User: What surface does this nanobody cover on its target, a carrier domain-containing protein from Nocardia?

Target sequence: MPHAPHRPGPRPIMITATAIADLITGLDIDLDPATLAPDLPLDQQGLDSMDITTLLIAVEKTFAVKIPTTDADETLTLNQLADHINSVHR

Starting nanobody, numbered sequentially along the chain: EVQLVESGGGVVQPGGSLRLSCAASGFTGTFFLMYWYRQAAGIERELIASILSDGFTDYVDSVKGRFTISRDNSENTMYLQMNSLRAEDTGLYYCAAQTVFLRRGEVEVYLYWGQGTLVTVSS

Here is the predicted structure of the unmutated complex.
């Protein structure tokens, strides 16, 4: 029986910067997720604004969360995304 | 195109062990989240374990301490080590994997399923 994307099993799931970076594999972003530093702003690591928007949409759809647009500025890091996802409780 | 194939099921006595594998093909990346489900006859399919691409795991209470999920991202393969098996563990075991793709300008979430491998625990 198919399930909705949010996980029906035990909660919470701890999400890490590495797991978020691995989402880019399917998003037509031309870089290796393993090269991304979790505390460096995404726009300083080869992601342009369209890449970052695409990644944020993927995070929102994957984890059923909303990322505030004020946090989508040039200083956004993978650790900040992980912290936000984990703070919302799933 | 993307396919998941389980193997390693079989017949085992109570207290025994089995190791299941789930090999993925048709996908060159890393699934950020993979799962094991099981289904006993006459019962709804249930999630039993999950694992993130970085190795972080989660289990339902009924299998904690007996089952261990793991993955080898370089081989695109996930495993379930099942120890201390019980009759109630009998069932069809499915792997599942979740990823996202950008399609026609839209981000889409995909969930893929294997066809299952049968585990029978009986004396």
């Amino acid at each position: 029986m198919p399930h909705a994307p949010h996980r029906p099993g035990p909660r919470p799931i701890m999400i890490t910067a590495t797991a978020i970076a691995d989402l880019i594999t399917g998003l037509d972003i031309d870089l290796d997720p393993a090269t991304l530093a979790p505390d460096l702003p995404l726009d300083q690591q080869g992601l342009d604004s369209m890449d970052i928007t695409t990644l944020l949409i993927a995070v929102e759809k994957t984890f059923a969360v909303k990322i505030p647009t004020t946090d989508a500025d040039e200083t956004l890091t993978l650790n900040q995304l992980a912290d936000h996802i984990n703070s919302v409780h799933r | 195109e993307v396919q998941l194939v389980e193997s390693g099921g079989g017949v085992v006595q109570p207290g025994g062990s089995l190791r299941l594998s789930c090999a993925a093909s048709g996908f060159t990346g890393t699934f950020f989240l993979m799962y094991w489900y099981r289904q006993a006859a006459g019962i709804e399919r249930e999630l039993i374990a999950s694992i993130l691409s970085d190795g972080f795991t989660d289990y339902v209470d009924s299998v904690k301490g007996r089952f261990t999920i793991s993955r080898d991202n370089s081989e695109n393969t996930m495993y379930l080590q099942m120890n201390s098996l019980r009759a109630e563990d009998t069932g069809l075991y499915y792997c599942a994997a979740q990823t996202v793709f950008l399609r026609r300008g839209e981000v889409e979430v995909y969930l893929y399923w294997g066809q299952g491998t049968l585990v029978t625990v009986s004396s």

Model: It covers a hydrophobic patch around the target's Leu23, Leu27, Ile57 and Ala58, a polar edge at Thr16 and Asp22, and the loop from Ile13 to Ile15. The structures and binding outcomes are all predictions, with no measurements behind them. Each design edits the parent sequence, meaning the best binder so far.

User: In CDR3, Leu102 touches target Leu27 and Asp28 and makes a backbone hydrogen bond with Gly26. What does Leu102Met do?

Model: It is expected to make little difference, so leucine stays. Methionine keeps the hydrogen bond and trades target Leu27 for Thr54. A bond between backbones probably tolerates either side chain.

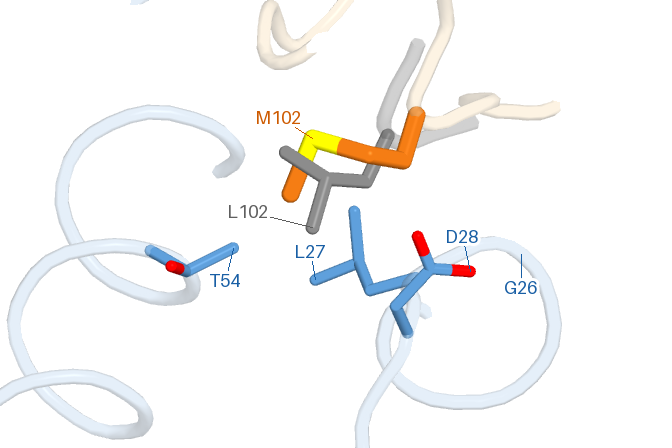
Leu102Met, with the old side chain gray, the new one orange, and target Gly26, Leu27, Asp28 and Thr54 blue. The close-ups each come from a single predicted structure, whose polar contacts are dashed; only those that persist from model to model count as bonds in the text.

User: Val107 in CDR3 sits against target Leu27, Ile57, Ala58 and Lys61, and its backbone bonds to that lysine. What about Val107Tyr?

Model: This is expected to hurt badly, and valine stays. No reliable binding arrangement emerges, perhaps because the ring is too large for the space beside the target helix.

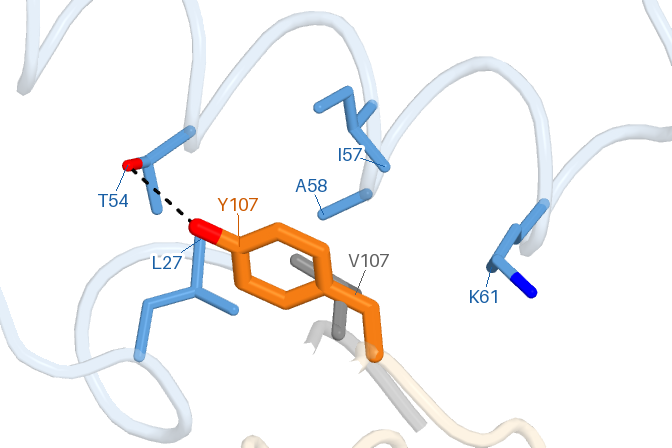
Val107Tyr with target Leu27, Ile57, Ala58 and Lys61.

User: Gly29 in CDR1 has no lasting target contact. How does Gly29Gln fare?

Model: No real change is expected, and the edit is dropped. Glutamine only grazes target Thr25, apparently too lightly to matter.

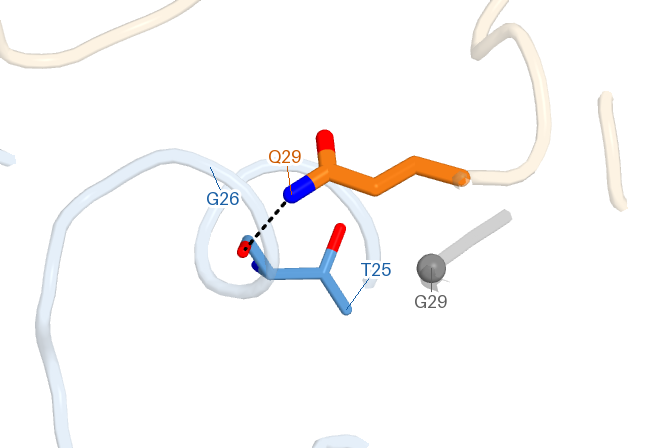
Gly29Gln with target Thr25 and Gly26.

User: Phe101 in CDR3 just brushes target Gly26 and Leu27. What follows from Phe101Leu?

Model: It is expected to help, and this design becomes the parent sequence. Leucine brushes the same residues, while binder Val100 gains contact with target Ala58. The benefit may be indirect, through how the loop settles.

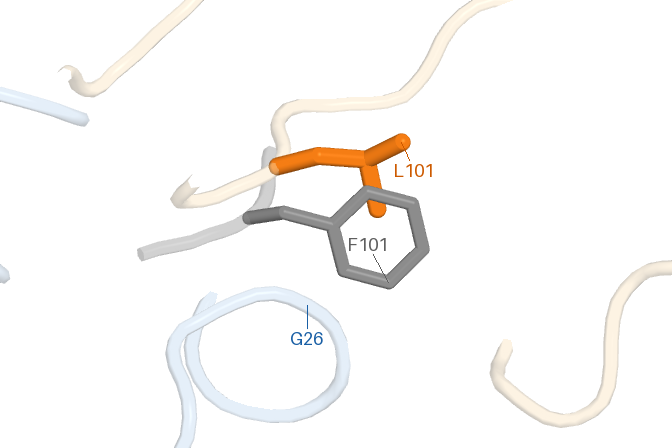
Phe101Leu with target Gly26.

User: And Leu101Ser, at that same light contact?

Model: Serine is expected to hurt, so Leu101 remains. It still skims target Gly26 and Leu27, but binder Val100 loses target Ala58. Such a small side chain may support the loop less well.

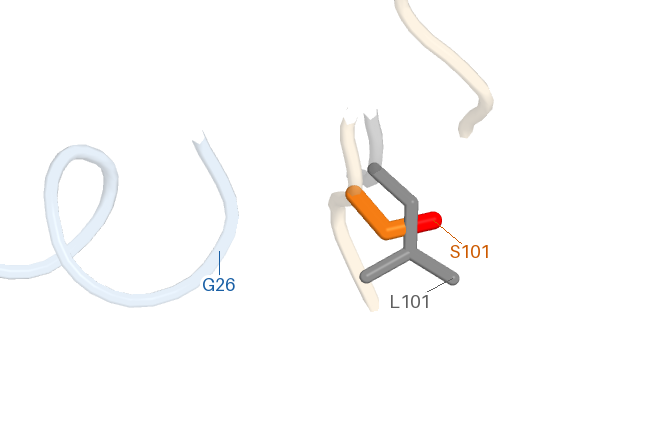
Leu101Ser with target Gly26.

User: Back at Gly29, which lacks a steady partner, what does Gly29Leu do?

Model: Predicted binding stays level, and glycine is kept. Leucine finds no steady partner either. Binder Val100 loses target Ala58 here too, so that contact alone is unlikely to explain the results at position 101.

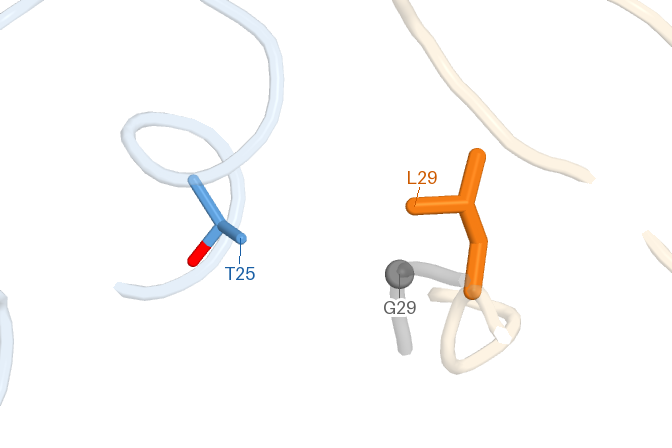
Gly29Leu with target Thr25.

User: Val107 rests against target Ile57, Ala58 and Lys61 in the parent sequence. What about Val107Asp?

Model: It is expected to hurt severely and is discarded. The binder cannot be placed with confidence. Aspartate is close to valine in size, so the likely problem is burying a charge against a nonpolar surface.

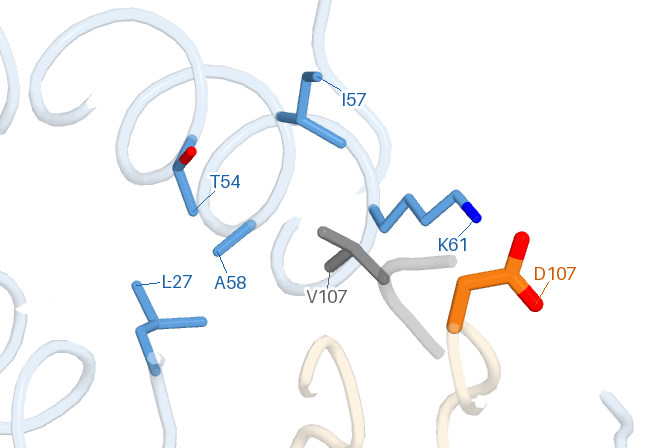
Val107Asp with target Leu27, Ile57, Ala58 and Lys61.

User: Phe32 in CDR1 touches target Ala19, Leu23, Thr62 and Phe63. How does Phe32Ile compare?

Model: The edit is expected to help, and it joins Leu101 in the parent sequence. Isoleucine lies against target Asp22 and Leu23, and binder Asp54 gains packing with target Thr16. A compact hydrophobic residue may seat the binder better on this helix, despite its shorter reach.

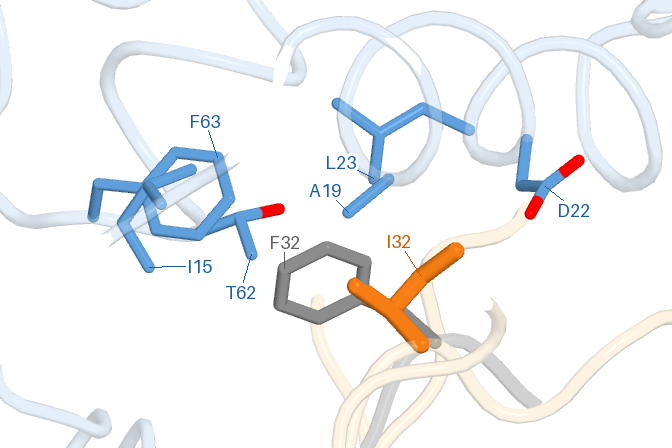
Phe32Ile with target Ala19, Asp22, Leu23, Thr62 and Phe63.

User: In CDR2, Ser50 has no steady contact, while Ser53 hydrogen bonds to target Asp22. What if Ser50Ile and Ser53Leu come together?

Model: The pair is expected to hurt, so both serines stay. Ile50 reaches target Ile13, but Leu53 only grazes target Asp22 and Thr25. The binder shifts, and its Tyr35 loses a hydrogen bond to the target's Pro10 backbone. Depriving Asp22 of its hydroxyl partner is a plausible cost, though neither edit is tested alone.

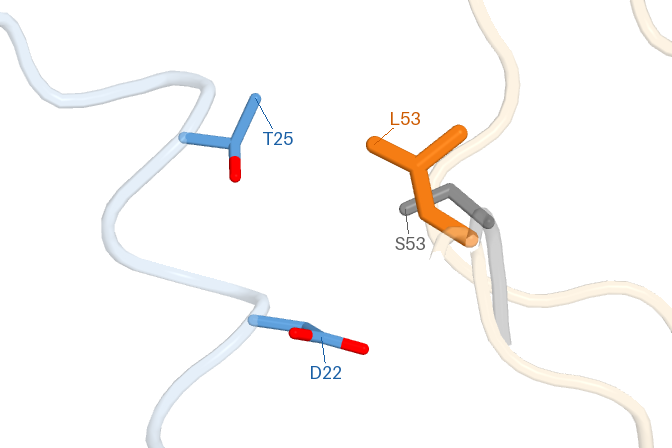
Ser53Leu with target Asp22 and Thr25, the old binder laid onto the new pose.

User: Leu52 in CDR2 contacts target Pro12, Ile15 and Ala19. What does Leu52His do?

Model: Histidine is expected to hurt and is not kept. It hydrogen bonds to target Thr16 and retains Ala19, but leaves Pro12 and Ile15. The binder shifts, again losing the Tyr35 bond. The new polar contact seemingly cannot repay those losses.

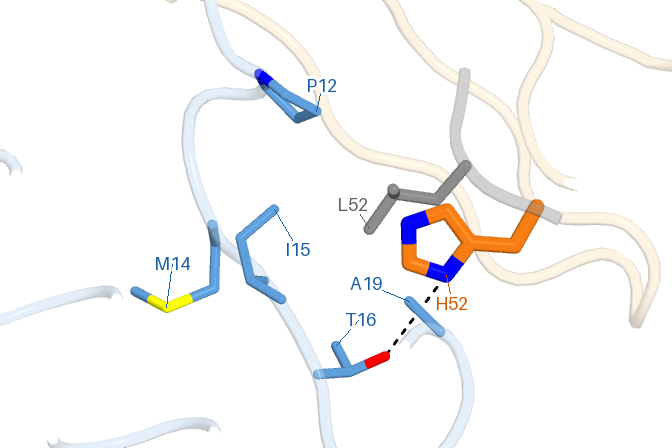
Leu52His with target Pro12, Ile15, Thr16 and Ala19.

User: Leu102 still meets target Gly26, Leu27 and Asp28. How does Leu102Met fare in the present parent sequence?

Model: Again the expected effect is neutral, and leucine stays. Methionine keeps those contacts and adds target Thr54, an extra touch that seems to be worth little.

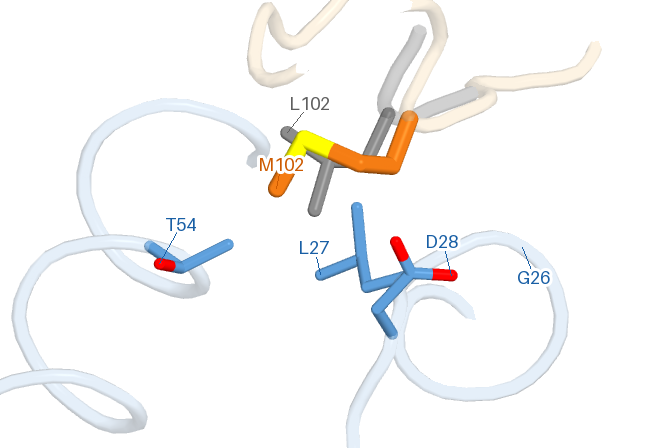
Leu102Met with target Gly26, Leu27, Asp28 and Thr54.

User: What about Val107His, where valine meets target Leu27, Ile57, Ala58 and Lys61?

Model: It is expected to hurt greatly, leaving no trustworthy model of the complex. Valine stays. Taken with tyrosine and aspartate, this suggests a site for something both small and nonpolar.

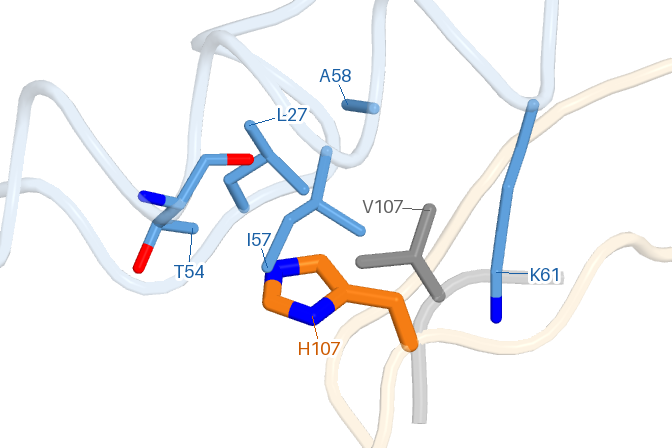
Val107His with target Leu27, Ile57, Ala58 and Lys61.

User: Leu33 in CDR1 leans on target Pro12. What comes of Leu33Met?

Model: It is expected neither to help nor to hurt, so the parent sequence stands. Methionine touches the same proline, and either hydrophobic chain probably serves.

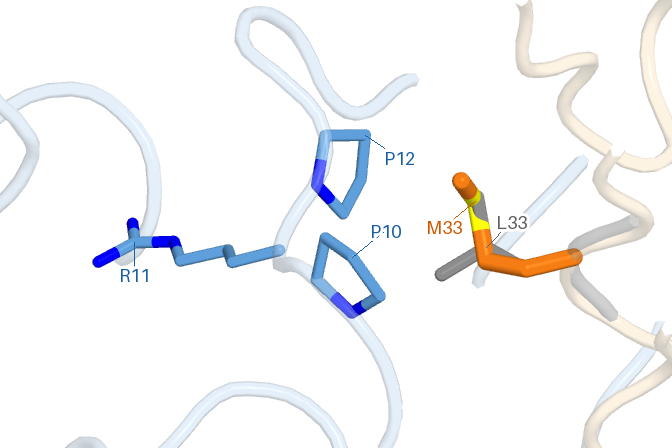
Leu33Met with target Pro10, Arg11 and Pro12.

User: Leu101 only skims target Gly26 and Leu27. And Leu101His?

Model: Little change is expected, and leucine is retained. Histidine skims the same pair, while binder Gln98 gains a hydrogen bond to the target's Thr62 backbone. Medium size may suit position 101, but its direct contacts do not explain the ranking.

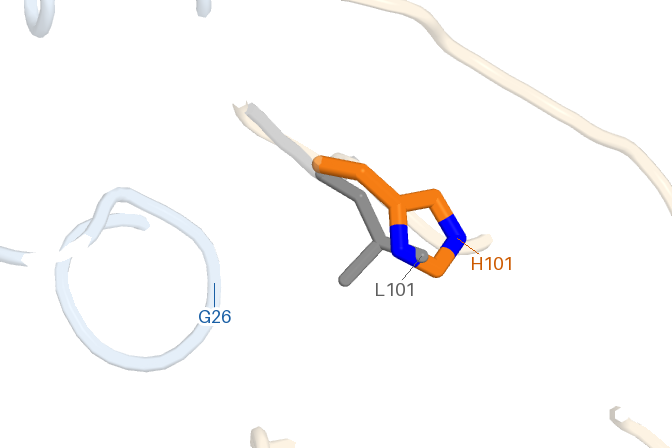
Leu101His with target Gly26.

User: In the parent sequence, Gln98 of CDR3 touches target Pro8 and hydrogen bonds to the Gly9 backbone. What does Gln98Asp do?

Model: That edit is expected to hurt, so glutamine stays. Aspartate merely brushes target His6, and binder Tyr35 and Leu52 lose target Pro10 and Pro12, respectively. Shorter and unable to donate a hydrogen bond, aspartate probably cannot stand in for the amide.

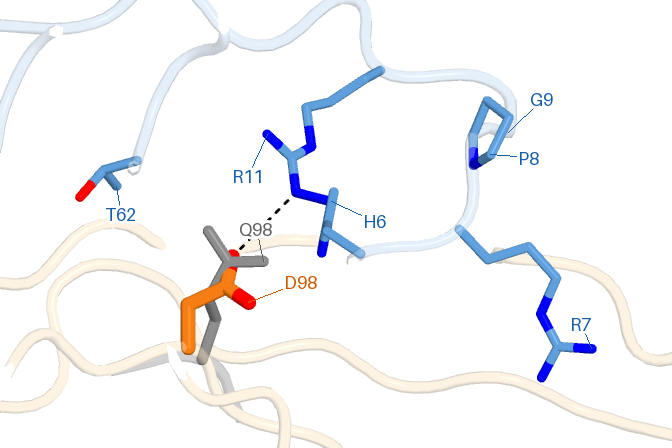
Gln98Asp with target His6, Pro8 and Gly9.

User: Binder Ile32 contacts target Asp22 and Leu23, and Asp58 in CDR2 contacts target Ile13. What about Ile32Asn with Asp58Leu?

Model: Together they are expected to hurt badly, and both are dropped. The prediction gives no dependable placement. A polar amide against target Leu23 may be costly, but the edits cannot be separated.

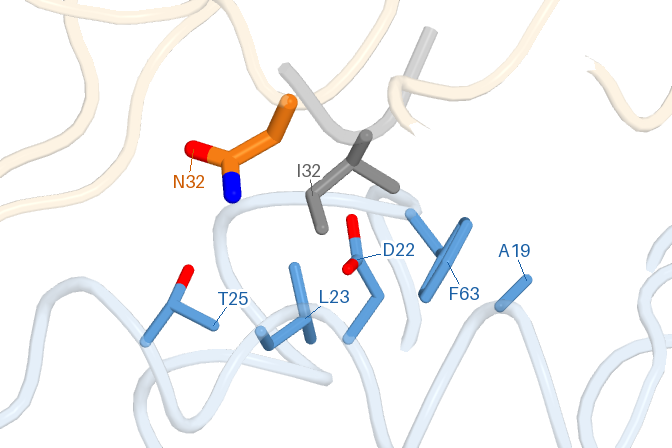
Ile32Asn with target Ala19, Asp22 and Leu23.

User: Phe56 in CDR2 rests on target Met14, and binder Leu102 meets target Gly26, Leu27 and Asp28. What about Phe56Ser with Leu102Met?

Model: This pair is expected to help greatly, and both enter the parent sequence. Ser56 lightly touches target Ile13 and Thr16, while Met102 keeps leucine's contacts. The binder shifts, bringing its Leu52 onto target Ile13 and giving up contacts of its Leu33 and Tyr35 with target Gly9, Pro10 and Pro12. Since Leu102Met alone is neutral, removing the ring may be what lets CDR2 settle, though serine could need methionine alongside it.

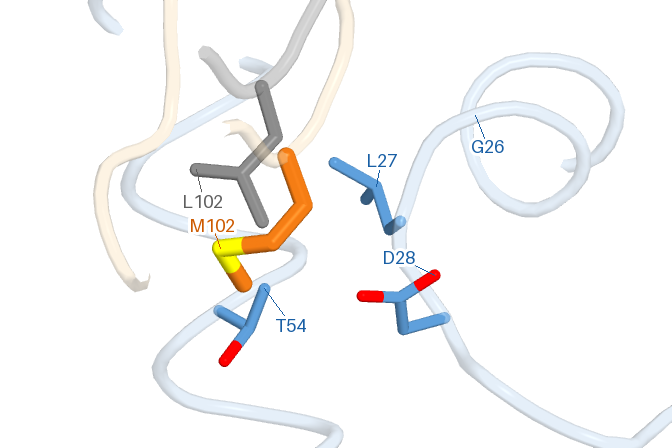
Leu102Met with target Gly26, Leu27, Asp28 and Thr54.

User: Binder Ile32 touches target Asp22 and Leu23, and binder Gln98 now bonds to the target's Thr62 backbone. How do Ile32Phe and Gln98Lys fare?

Model: They are expected to hurt a great deal, and neither is kept. Phenylalanine returns to target Ala19, Leu23, Thr62 and Phe63, while lysine grazes Thr62 without the hydrogen bond. Both may contribute, given the earlier preference for isoleucine, but their shares are unknown.

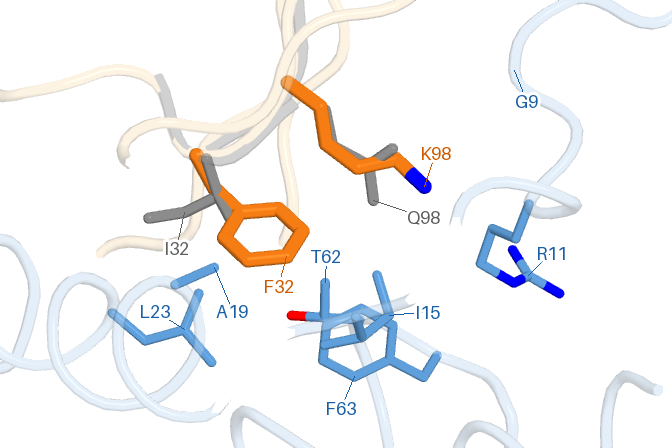
Ile32Phe and Gln98Lys with target Ala19, Leu23, Thr62 and Phe63.

User: Leu111 in CDR3 makes no steady target contact. What does Leu111Asp do?

Model: It is expected to hurt, so leucine stays. Aspartate makes only faint contact with target Arg7, which does not explain the result.

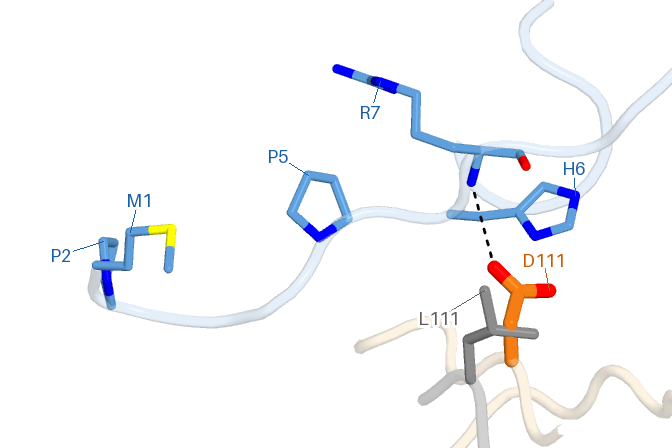
Leu111Asp with target Pro5, His6 and Arg7.

User: Which design ranks best overall?

Model: The one carrying Phe32Ile, Phe56Ser, Phe101Leu and Leu102Met. It is predicted to bind far better than the start, with a confidently modelled interface.

Its sequence: EVQLVESGGGVVQPGGSLRLSCAASGFTGTFILMYWYRQAAGIERELIASILSDGSTDYVDSVKGRFTISRDNSENTMYLQMNSLRAEDTGLYYCAAQTVLMRRGEVEVYLYWGQGTLVTVSS

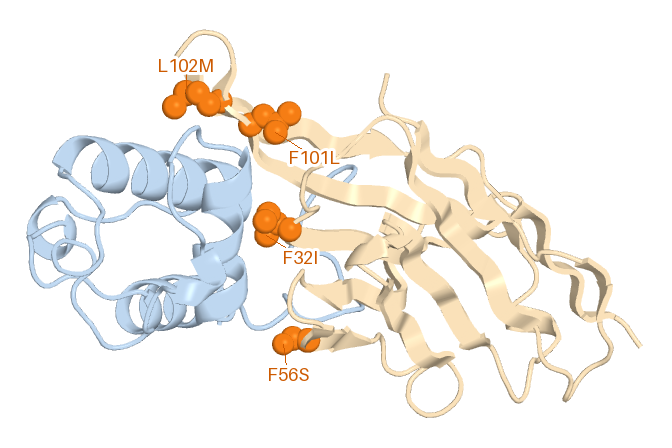
The whole final complex, with the target pale blue, the binder pale orange and side chains that differ from the start as orange spheres.

User: What does this target want from a binder?

Model: The predictions favor aliphatic side chains on its hydrophobic surface: binder Val107 against target Leu27, Ile57 and Ala58, binder Ile32 and Val100 against target Leu23, and binder Leu52 against target Ile13, Ile15 and Ala19. Around these, binder Ser53, Asp54 and Gln98 hydrogen bond to target Asp22, Thr16 and the Thr62 backbone, respectively, while the binder backbone at 102 and 107 bonds to target Gly26 and Lys61.

In the binder, they also favor leucine or histidine at 101, and serine at 56 paired with methionine at 102. They argue against rings or charge at 107, phenylalanine at 32, histidine at 52 and aspartate at 111, and against designs that give up the hydrogen bonds of Ser53 or Gln98.